Nanobody mutants against a nucleotidyltransferase domain protein

The target is a nucleotidyltransferase domain-containing protein from an Armatimonadota bacterium, and the sequence shown may be only one domain of it. Proteins of this family generally transfer a nucleotide onto another molecule.

Target sequence: MEMRRFSLSPEQKQQVKAQIQHLLESREEVLFAYLHGSFLLDVPFEDIDIAVYLREDMVSNGEWLKTAFRLADTIEGRLGLPVDVQVLNTAPRGVQFTGSAGELLCSRDEEFRCRFVERLWLEIMDFDYHARQMLKEALQG

The site combines helices with nearby loops and strands. One helical stretch supplies Cys114, Val117, Trp121, Leu122 and Met125, a largely greasy surface, with charged Glu110, Arg113 and Glu118 among them. Further along are Asp126, Asp128, Tyr129 and Arg132. Leu40 and Phe97 add more nonpolar surface, and Leu41, Ala101, Gly102, Glu103 and Leu104 lie in loop or strand segments. A binder therefore meets both oily patches and charges.

The binder is a nanobody, a single antibody domain that reaches its target mainly through three loops, CDR1, CDR2 and CDR3. Residues are numbered sequentially along each chain, not by an antibody scheme.

Starting design: EVQLVESGGGLVQTGDSLRLSCAASGSIPFVSISAWFRQAPGKQRELVARVFSSGNTGYADFAKVRFTISRDTAKQTVYLQMSSLRPEDTAVYYCAVLDLATPYWGQGTQVTVSS

The predicted pose of the binder on its target:
């Protein structure tokens, strides 16, 4: 079976984004959320990638994975399009960075979100320079 | 290839104001963060100010009162308005943006503040 790809106009994508925003804004467990991946680009996409940062009690009680699946199911059910939800709280630093580098969908704590993303950006950019230098040296020698 | 080009640097006197500009040479339609950094001779590069696409701004302590970051999305340009400049503000100033997961850096513009 070929993987299904979707093509939407910019206006259709904006309508999809607005529906996702509305859904997520009603979910108290979501502290902030981003849209990322190929849906943001002017190309066909296979799914809609959403990164969420959950309230800490959802992480400490062990419910974060089930919450991610329920969010994805709810959004997919409303849209009729495949949705993937990633939880930033427990993700590796690189995934936290790529997941929060897209378009903001909602935020309940803007100060925390900005500090979280700023720290990631500063750390990843500094690390990326050094990692590229080390890889360049390893390939040469 | 997208490049950021800074302008507006130069030699000024203590107490002067200066406005730095940073324009993109290509399309960066998904910029989430724009920032200015600076690096003085013999020191490490440091964040001066940053702005998110949401409009949220943040400043280093030395910049909070005297500097203002802003952006013009239509022109893909980031600004740093600097007021009440002091000799310790002497540095090369770099702009940076994050477009999706891709960071872009400018080449830097020199700001020199004489006493």
């Amino acid at each position: 079976m070929e993987m299904r790809r979707f093509s939407l106009s910019p206006e259709q994508k904006q309508q999809v984004k607005a529906q996702i925003q509305h859904l997520l804004e009603s979910r108290e467990e979501v502290l902030f959320a981003y849209l990322h991946g190929s849906f943001l680009l002017d190309v066909p996409f296979e799914d809609i990638d959403i990164a969420v940062y959950l309230r800490e009690d959802m992480v400490s009680n062990g419910e974060w994975l089930k919450t991610a699946f329920r969010l994805a199911d709810t959004i997919e059910g409303r849209l009729g399009l495949p949705v993937d939800v990633q939880v930033l709280n427990t993700a590796p630093r690189g995934v936290q960075f790529t997941g929060s580098a897209g378009e903001l969908l909602c935020s309940r704590d803007e100060e925390f979100r900005c500090r979280f993303v700023e720290r990631l950006w500063l750390e990843i950019m500094d690390f990326d320079y050094h990692a590229r230098q080390m890889l360049k040296e390893a390939l040469q020698g | 290839e997208v490049q950021l080009v800074e302008s507006g640097g130069g030699l000024v006197q203590t107490g002067d104001s200066l406005r730095l500009s940073c324009a993109a040479s290509g399309s960066i339609p998904f910029v989430s963060i724009s920032a200015w950094f600076r690096q003085a001779p013999g020191k490490q590069r440091e964040l001066v100010a940053r702005v998110f696409s949401s409009g949220n701004t943040g400043y280093a302590d030395f910049a909070k009162v005297r500097f203002t970051i802003s952006r013009d999305t239509a022109k893909q340009t980031v600004y740093l308005q600097m007021s009440s400049l002091r000799p310790e503000d002497t540095a090369v100033y770099y702009c940076a943006v994050l477009d999706l997961a891709t960071p872009y850096w400018g080449q830097g513009t020199q700001v020199t503040v004489s006493s």

In the starting model, the binder's Phe30 meets Leu40, Ile33 and Leu98 meet Trp121, Phe52 covers Cys114 and Val117, and Arg50 forms a salt bridge with Glu118. Every structure and every verdict on binding below is computed; none of it has been measured in a laboratory. Each mutant is built on the current lead, which is the starting design at first, and replaces it only if predicted binding improves.

Q: Pro29 sits in CDR1, beside Phe30. What does Pro29→Ser do?

A: Predicted binding is improved, and this mutant becomes the current lead. Pro29 has no steady contact with the target, and Ser29 only grazes Leu41. The changes are mostly next door: the binder's Phe30 now reaches Gly102 and Glu103, and its Ser32 meets the target's Ala101. Ser54 loses a hydrogen bond to Glu110. Serine is less rigid than proline, which may let the loop settle more closely.

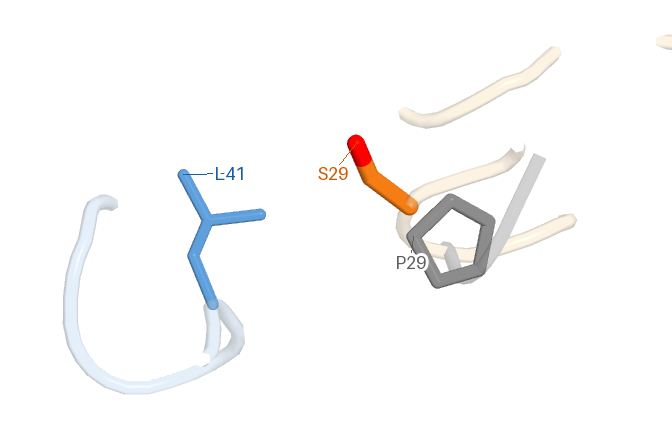
Pro29→Ser, with the old binder laid onto the new pose: old side chain gray, new one orange, target Leu41 blue. The close-ups each come from a single predicted structure, whose polar contacts are dashed; the discussion ignores those that don't recur across predictions.

Q: Leu98 lies in CDR3. What happens with the larger, aromatic Leu98→Phe?

A: This mutant is predicted to bind much more weakly, so the current lead stays. Phe98 keeps Leu98's contacts with Phe97 and Trp121 and adds Ile124 and Met125. Meanwhile the binder's Pro103 loses its contact with Met125. A likely reading is that the bulkier ring crowds its neighbour, so the extra contacts come at a cost.

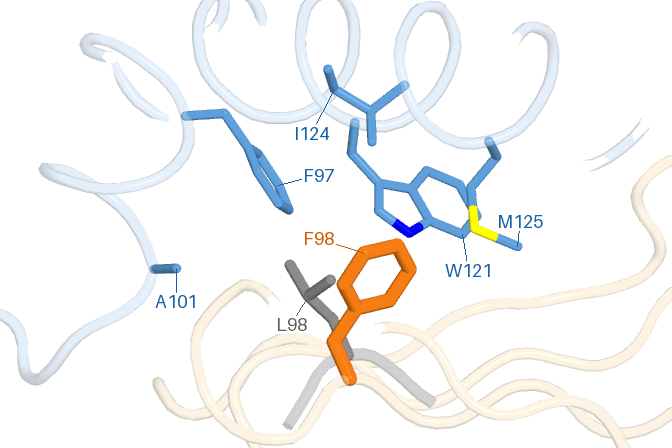
Leu98→Phe, shown with target residues Phe97, Ala101, Trp121, Ile124 and Met125.

Q: Two CDR2 residues change together in Arg50→Trp/Phe52→Ser. How does the pair fare?

A: Predicted binding is essentially unchanged, and the current lead is kept. Arg50 had a salt bridge with Glu118 and touched Trp121; Trp50 instead lies against Arg113, Cys114 and Val117. Phe52 had covered Cys114, Val117 and Glu118, while Ser52 touches the target's Ala101 and its side chain hydrogen-bonds to that residue's backbone. The binder also sits differently. Perhaps Trp50 takes over some of the greasy surface Phe52 gave up, but the pair cannot show what either mutation does alone.

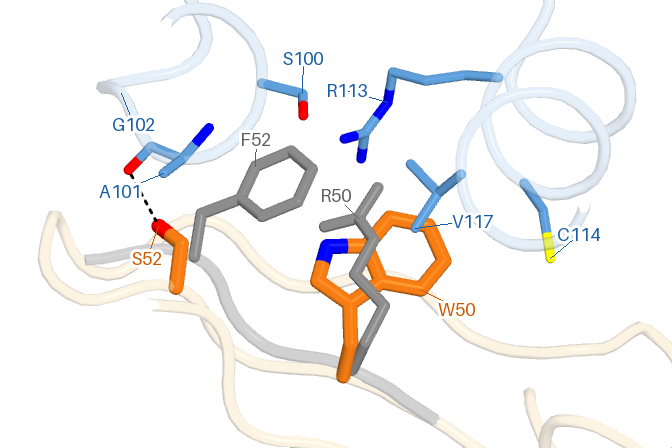
Phe52→Ser and Arg50→Trp, with the old binder laid onto the new pose, beside target residues Ser100, Ala101, Gly102, Arg113, Cys114 and Val117.

Q: Phe30→Tyr/Phe52→Val joins a CDR1 mutation to a CDR2 mutation. What is the result?

A: The mutant is predicted to bind far more weakly and is not carried forward. In the current lead, Phe30 touches Gly102 and Glu103, and Phe52 covers Cys114, Val117 and Glu118. The model cannot place either new side chain reliably, so there are no contacts to explain the drop. Valine is smaller than phenylalanine and may cover less, but the blame cannot be divided.

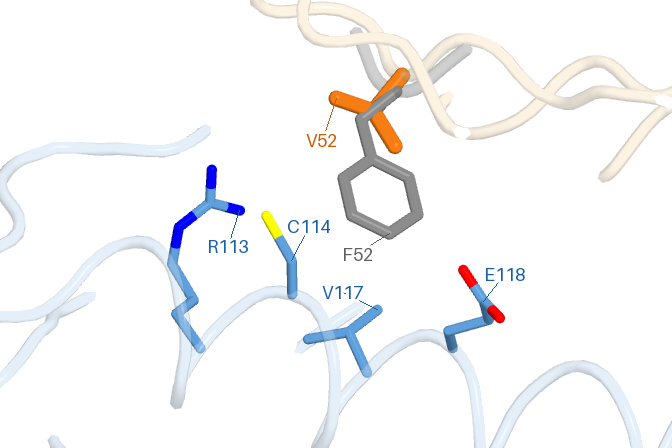
Phe52→Val, with the variant laid onto the earlier design's pose, near target residues Arg113, Cys114, Val117 and Glu118.

Q: What if CDR1 residue 30 becomes small and polar, as in Phe30→Asn?

A: Predicted binding is greatly reduced, and the current lead stands. Phe30 rests on Gly102 and Glu103; Asn30 merely brushes these and Leu40. Ser54 regains a hydrogen bond to Glu110, but Ser32 loses the target's Ala101 and the binder's own Ala101 loses Phe97. Asparagine probably cannot replace the broad nonpolar surface of phenylalanine.

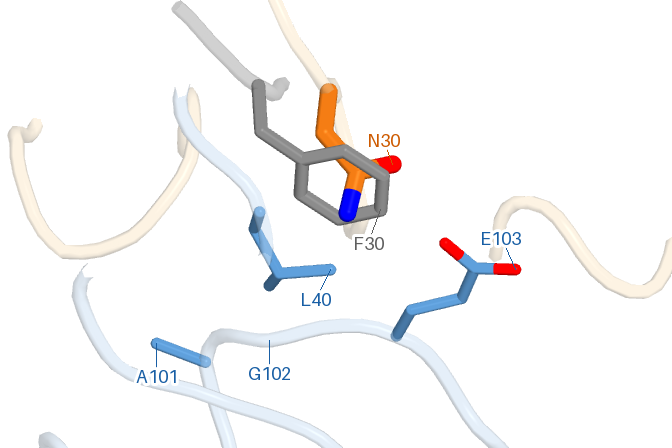
Phe30→Asn, with target residues Leu40, Ala101, Gly102 and Glu103.

Q: Phe52→Leu/Leu100→Ala trims one side chain in CDR2 and another in CDR3. Does the interface tolerate it?

A: No: a large loss of binding is predicted, and the mutant is dropped. Phe52's contacts with Cys114, Val117 and Glu118 give way to one with Leu122. Leu100 had lightly touched Leu40, Leu41 and Ala101, whereas Ala100 just skims Cys114. The whole binder sits differently. Both new side chains are smaller, which may weaken the hold on the original surface, though the two effects cannot be separated.

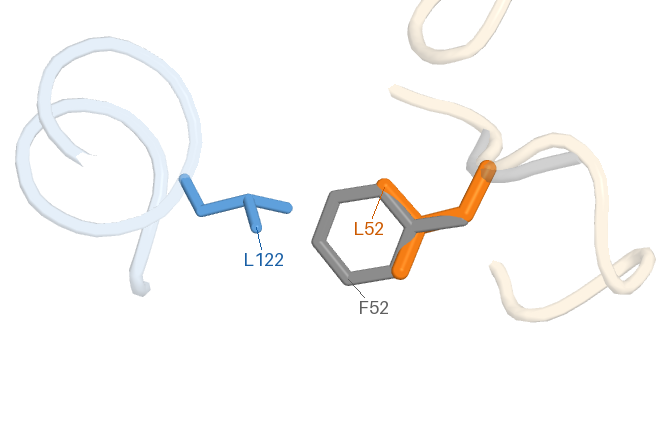
Phe52→Leu, with the old binder laid onto the new pose, beside target Leu122.

Q: In CDR3, Leu100→Ile keeps the size and greasiness but changes the branching. Is that enough?

A: The mutant is predicted to bind more weakly, and the current lead remains. Ile100 makes firmer contact with Leu41 than Leu100 did, and the side chain of Ser32 gains a hydrogen bond to the backbone of the target's Ala101. Against that, Leu47 loses Trp121. These contacts do not clearly explain the drop; shape may matter here as well as greasiness.

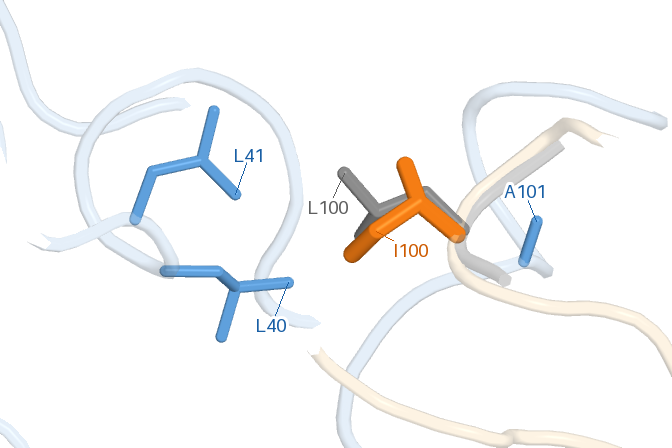
Leu100→Ile, with target residues Leu40, Leu41 and Ala101.

Q: Pro103 lies near the end of CDR3. What follows from adding a negative charge with Pro103→Glu?

A: Predicted binding falls sharply, so the mutation is not kept. Pro103 touches Met125 and Asp128, and its backbone hydrogen-bonds to Arg132. Glu103 has no reliable position in the model. An acid beside Asp128 would bring like charges together, which probably disfavors this arrangement.

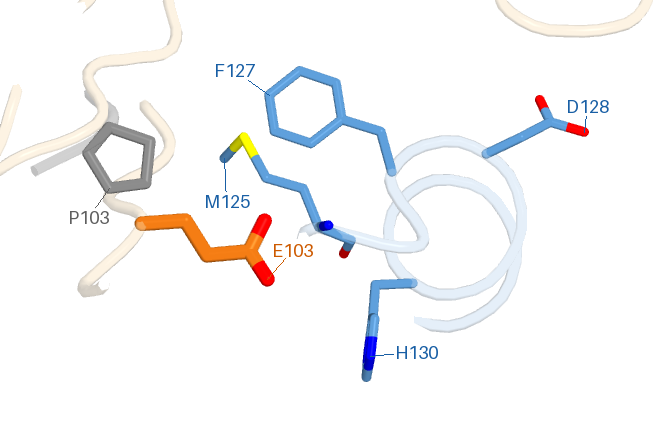
Pro103→Glu, with target residues Met125, Phe127, Asp128 and His130.

Q: Phe30→His puts a ring back at this CDR1 position, but a more polar one. How does it do?

A: Predicted binding is reduced, and the current lead holds its place. His30 keeps the contacts with Gly102 and Glu103, and its side chain hydrogen-bonds to the backbone of Gly102. The side chains of Ser32 and Arg45 also gain hydrogen bonds, to the backbones of Ala101 and Met125, and Leu98 now touches Ala101. However, Ser32 no longer packs against Ala101, and Phe37 and Leu47 both lose Trp121. The new polar bonds apparently do not repay the lost nonpolar contact.

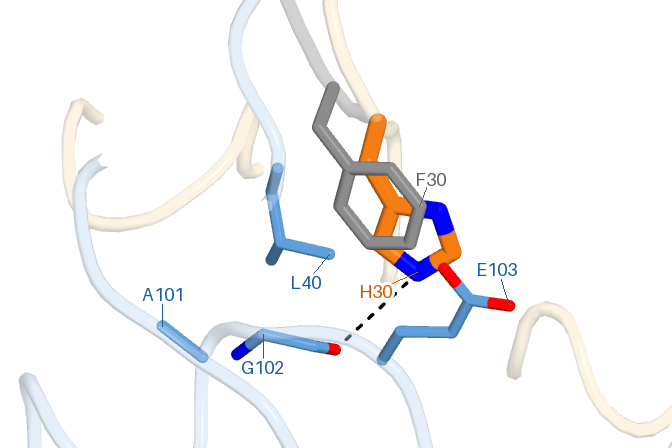
Phe30→His, with target residues Leu40, Ala101, Gly102 and Glu103.

Q: Arg50→Asn/Leu100→Phe removes a charge in CDR2 and adds a ring in CDR3. What is predicted?

A: Much weaker binding, and no change of lead. Arg50 pairs with Glu118 and touches Trp121, while Leu100 only lightly meets Leu40, Leu41 and Ala101. Neither replacement can be placed with confidence. Asparagine is uncharged and cannot keep the salt bridge, but Trp50 also lacked it in a pair that left predicted binding unchanged. That loss alone may not account for the result.

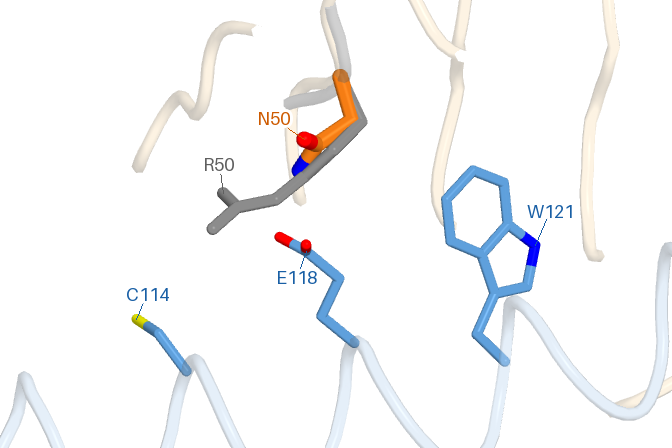
Arg50→Asn, with the variant laid onto the earlier design's pose, near target residues Cys114, Glu118 and Trp121.

Q: What does a small polar side chain do in CDR3, with Leu100→Ser?

A: It is predicted to bind more weakly, and the current lead is retained. Ser100 just grazes Leu41. The side chain of Ser32 gains a hydrogen bond to the backbone of the target's Ala101, but the binder's Ala101 loses Phe97. Serine probably offers too little nonpolar surface to the leucines nearby.

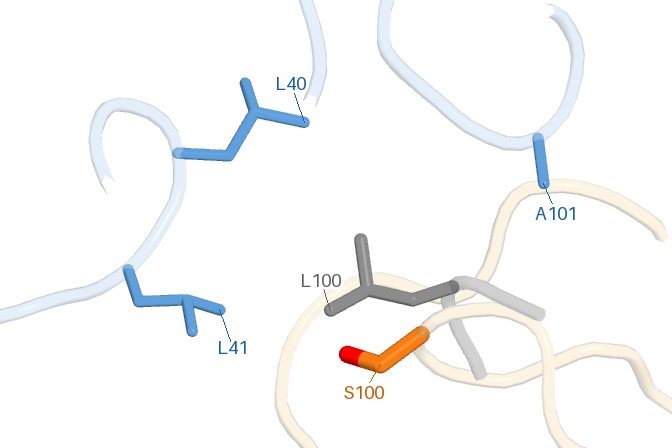
Leu100→Ser, with target residues Leu40, Leu41 and Ala101.

Q: Ser54→Asp/Leu100→Met pairs a new acid in CDR2 with a long, flexible, nonpolar side chain in CDR3. What changes?

A: Predicted binding is improved, and this double mutant becomes the current lead. Asp54 keeps Ser54's contact with Leu104 and adds a salt bridge with Arg113. Met100 settles against Gly37, Leu40 and Leu41, where Leu100 had touched only lightly. Phe30 regains Leu40, while Phe52 gives up Glu118. Opposite charges at one position and a longer greasy side chain at the other both suit their surroundings, but the mutations arrive together and the gain cannot be apportioned.

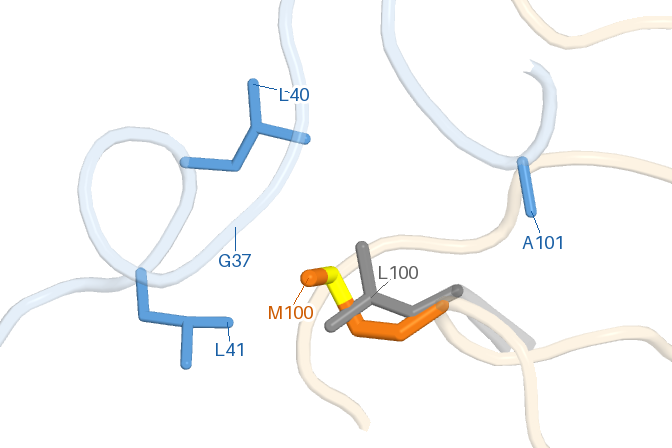
Leu100→Met, with target residues Gly37, Leu40, Leu41 and Ala101.

Q: Ser32→Leu/Ser53→Val swaps two small polar residues, in CDR1 and CDR2, for greasy ones. Does that help?

A: It does not; the mutant is predicted to bind far more weakly, and the current lead stays. Ser32 had met the target's Ala101, but Leu32 barely reaches Leu122. Ser53 had little contact, and Val53 has none that lasts. The binder shifts, Phe30 loses Leu40 and Glu103, and Ala35 loses Trp121. The bulkier side chains may disturb the fit, though which one matters more is unknown.

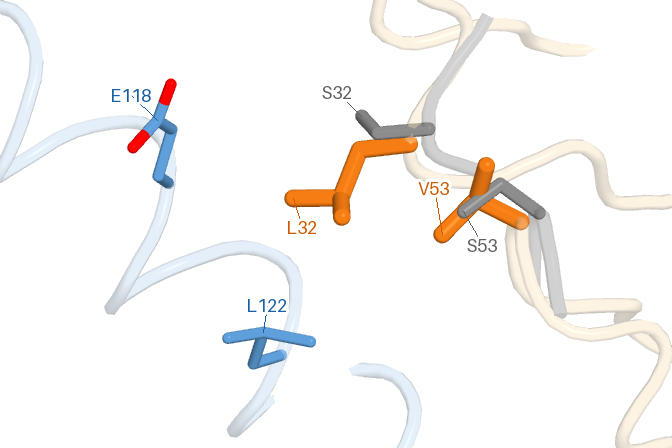
Ser32→Leu and Ser53→Val, with the old binder laid onto the new pose, beside target residues Glu118 and Leu122.

Q: Phe30→Ser tests CDR1 position 30 with a very small side chain. What is the outcome?

A: Predicted binding drops heavily, and the mutant is set aside. Phe30 spans Leu40, Gly102 and Glu103, whereas Ser30 holds no steady contact. Elsewhere, Arg50 loses Trp121, and Asp54 leaves Leu104 and comes close to Glu110, a like charge. The likeliest cause is the loss of phenylalanine's large nonpolar surface.

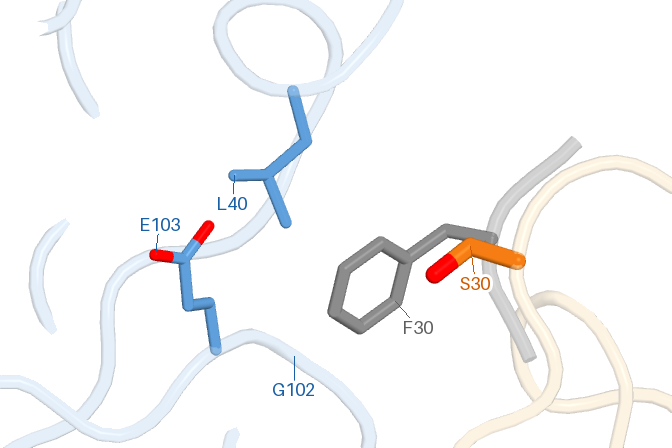
Phe30→Ser, with target residues Leu40, Gly102 and Glu103.

Q: Pro103→Tyr brings a large aromatic side chain to the end of CDR3. Does the site accept it?

A: A large reduction in binding is predicted, and the current lead is unchanged. Tyr103 touches Phe97, Trp121 and Met125, but Pro103's contact with Asp128 and its backbone hydrogen bond to Arg132 are gone. Leu47 also loses Trp121 and Leu122, and Arg50 loses Trp121. The bulky ring probably pushes neighbours off the same surface.

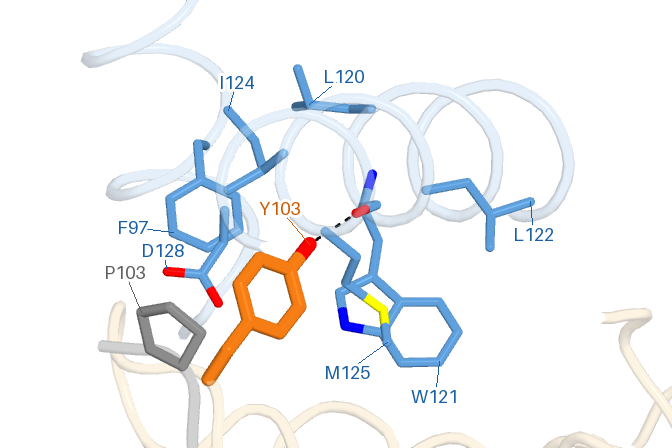
Pro103→Tyr, with target residues Phe97, Leu120, Trp121, Leu122, Ile124, Met125 and Asp128.

Q: Ala101→Gly removes just one methyl group from CDR3. Can so small a mutation matter?

A: In the prediction it matters a great deal: binding is far weaker, and the mutant is rejected. The binder's Ala101 touches Phe97 and Thr98, but Gly101 has no dependable position. Glycine has no side chain to make that contact and is more flexible, which may loosen the loop.

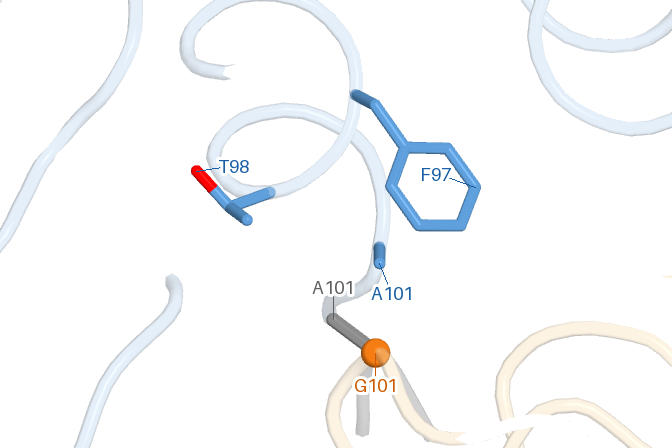
Ala101→Gly, with the variant laid onto the earlier design's pose, near target residues Phe97, Thr98 and Ala101.

Q: Ile33→Asn/Leu98→Asp makes two nonpolar positions polar, one in CDR1 and one in CDR3. How does the mutant fare?

A: It is predicted to bind far more weakly, and the current lead stays in place. Ile33 rests on Trp121, and Leu98 on both Phe97 and Trp121. Neither new side chain can be placed reliably. Polar and charged groups are poor matches for this aromatic surface, a probable reason for the loss, though the pair does not reveal each share.

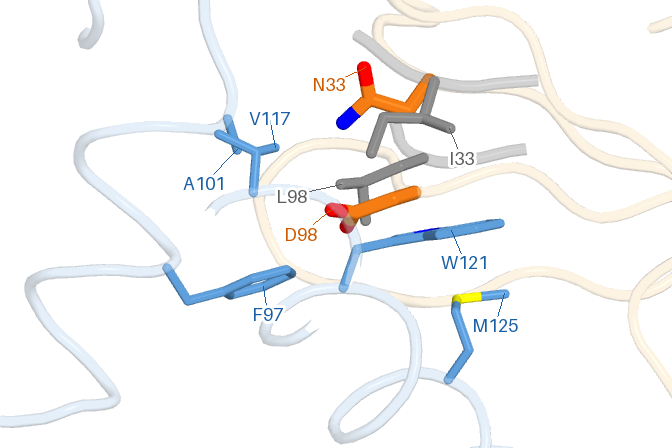
Leu98→Asp and Ile33→Asn, with the variant laid onto the earlier design's pose, near target residues Phe97, Ala101, Val117, Trp121 and Met125.

The best design overall is therefore the starting nanobody with Pro29→Ser/Ser54→Asp/Leu100→Met. Its predicted binding is greatly improved over the start, and its interface is modelled with confidence.

Final design: EVQLVESGGGLVQTGDSLRLSCAASGSISFVSISAWFRQAPGKQRELVARVFSDGNTGYADFAKVRFTISRDTAKQTVYLQMSSLRPEDTAVYYCAVLDMATPYWGQGTQVTVSS

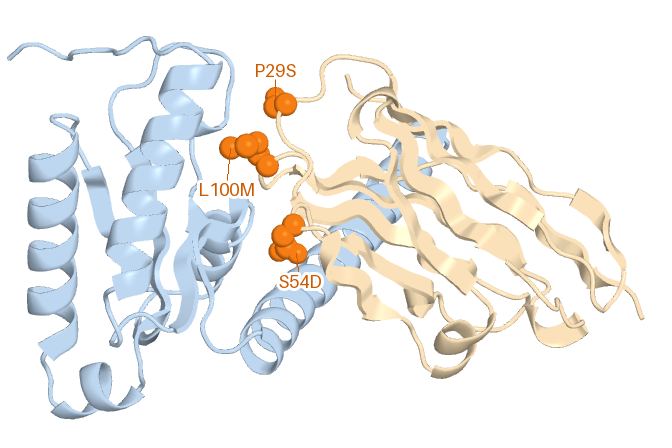
The whole final complex, target pale blue and binder pale orange, with the side chains that differ from the start as orange spheres.

What does this target want from a binder? The predictions favor a nonpolar core around Trp121. Ile33, Ala35, Phe37, Leu47 and Leu98 all meet it, with Phe97, Leu122 and others alongside. At position 98, leucine is favored over the larger phenylalanine, and aspartate fared badly in a pair. Position 30 wants phenylalanine: asparagine, histidine and serine each weaken predicted binding alone, and tyrosine did so only in a pair.

Small, well-fitted residues matter too. Position 101 favors alanine over glycine, and position 103 favors proline over glutamate or tyrosine. At position 100, isoleucine and serine are each worse than leucine, while methionine looks promising but was tested only alongside Asp54. Serine at position 29 helps, probably through its neighbours.

Charges are best matched to their partners: Asp54 with Arg113, Arg50 with Glu118, and Arg45 with Asp126. The first came with Met100, so its own value is uncertain. Arg50 may be replaceable, since Trp50 with Ser52 left predicted binding unchanged. Phe52 covers Cys114 and Val117, but its replacements were tried only in pairs, with mixed results.

The predictions advise against polar groups facing the aromatic surface, an acid near Asp128, and extra bulk where the fit is already close. They also show that added contacts do not guarantee a better design if neighbouring ones are lost.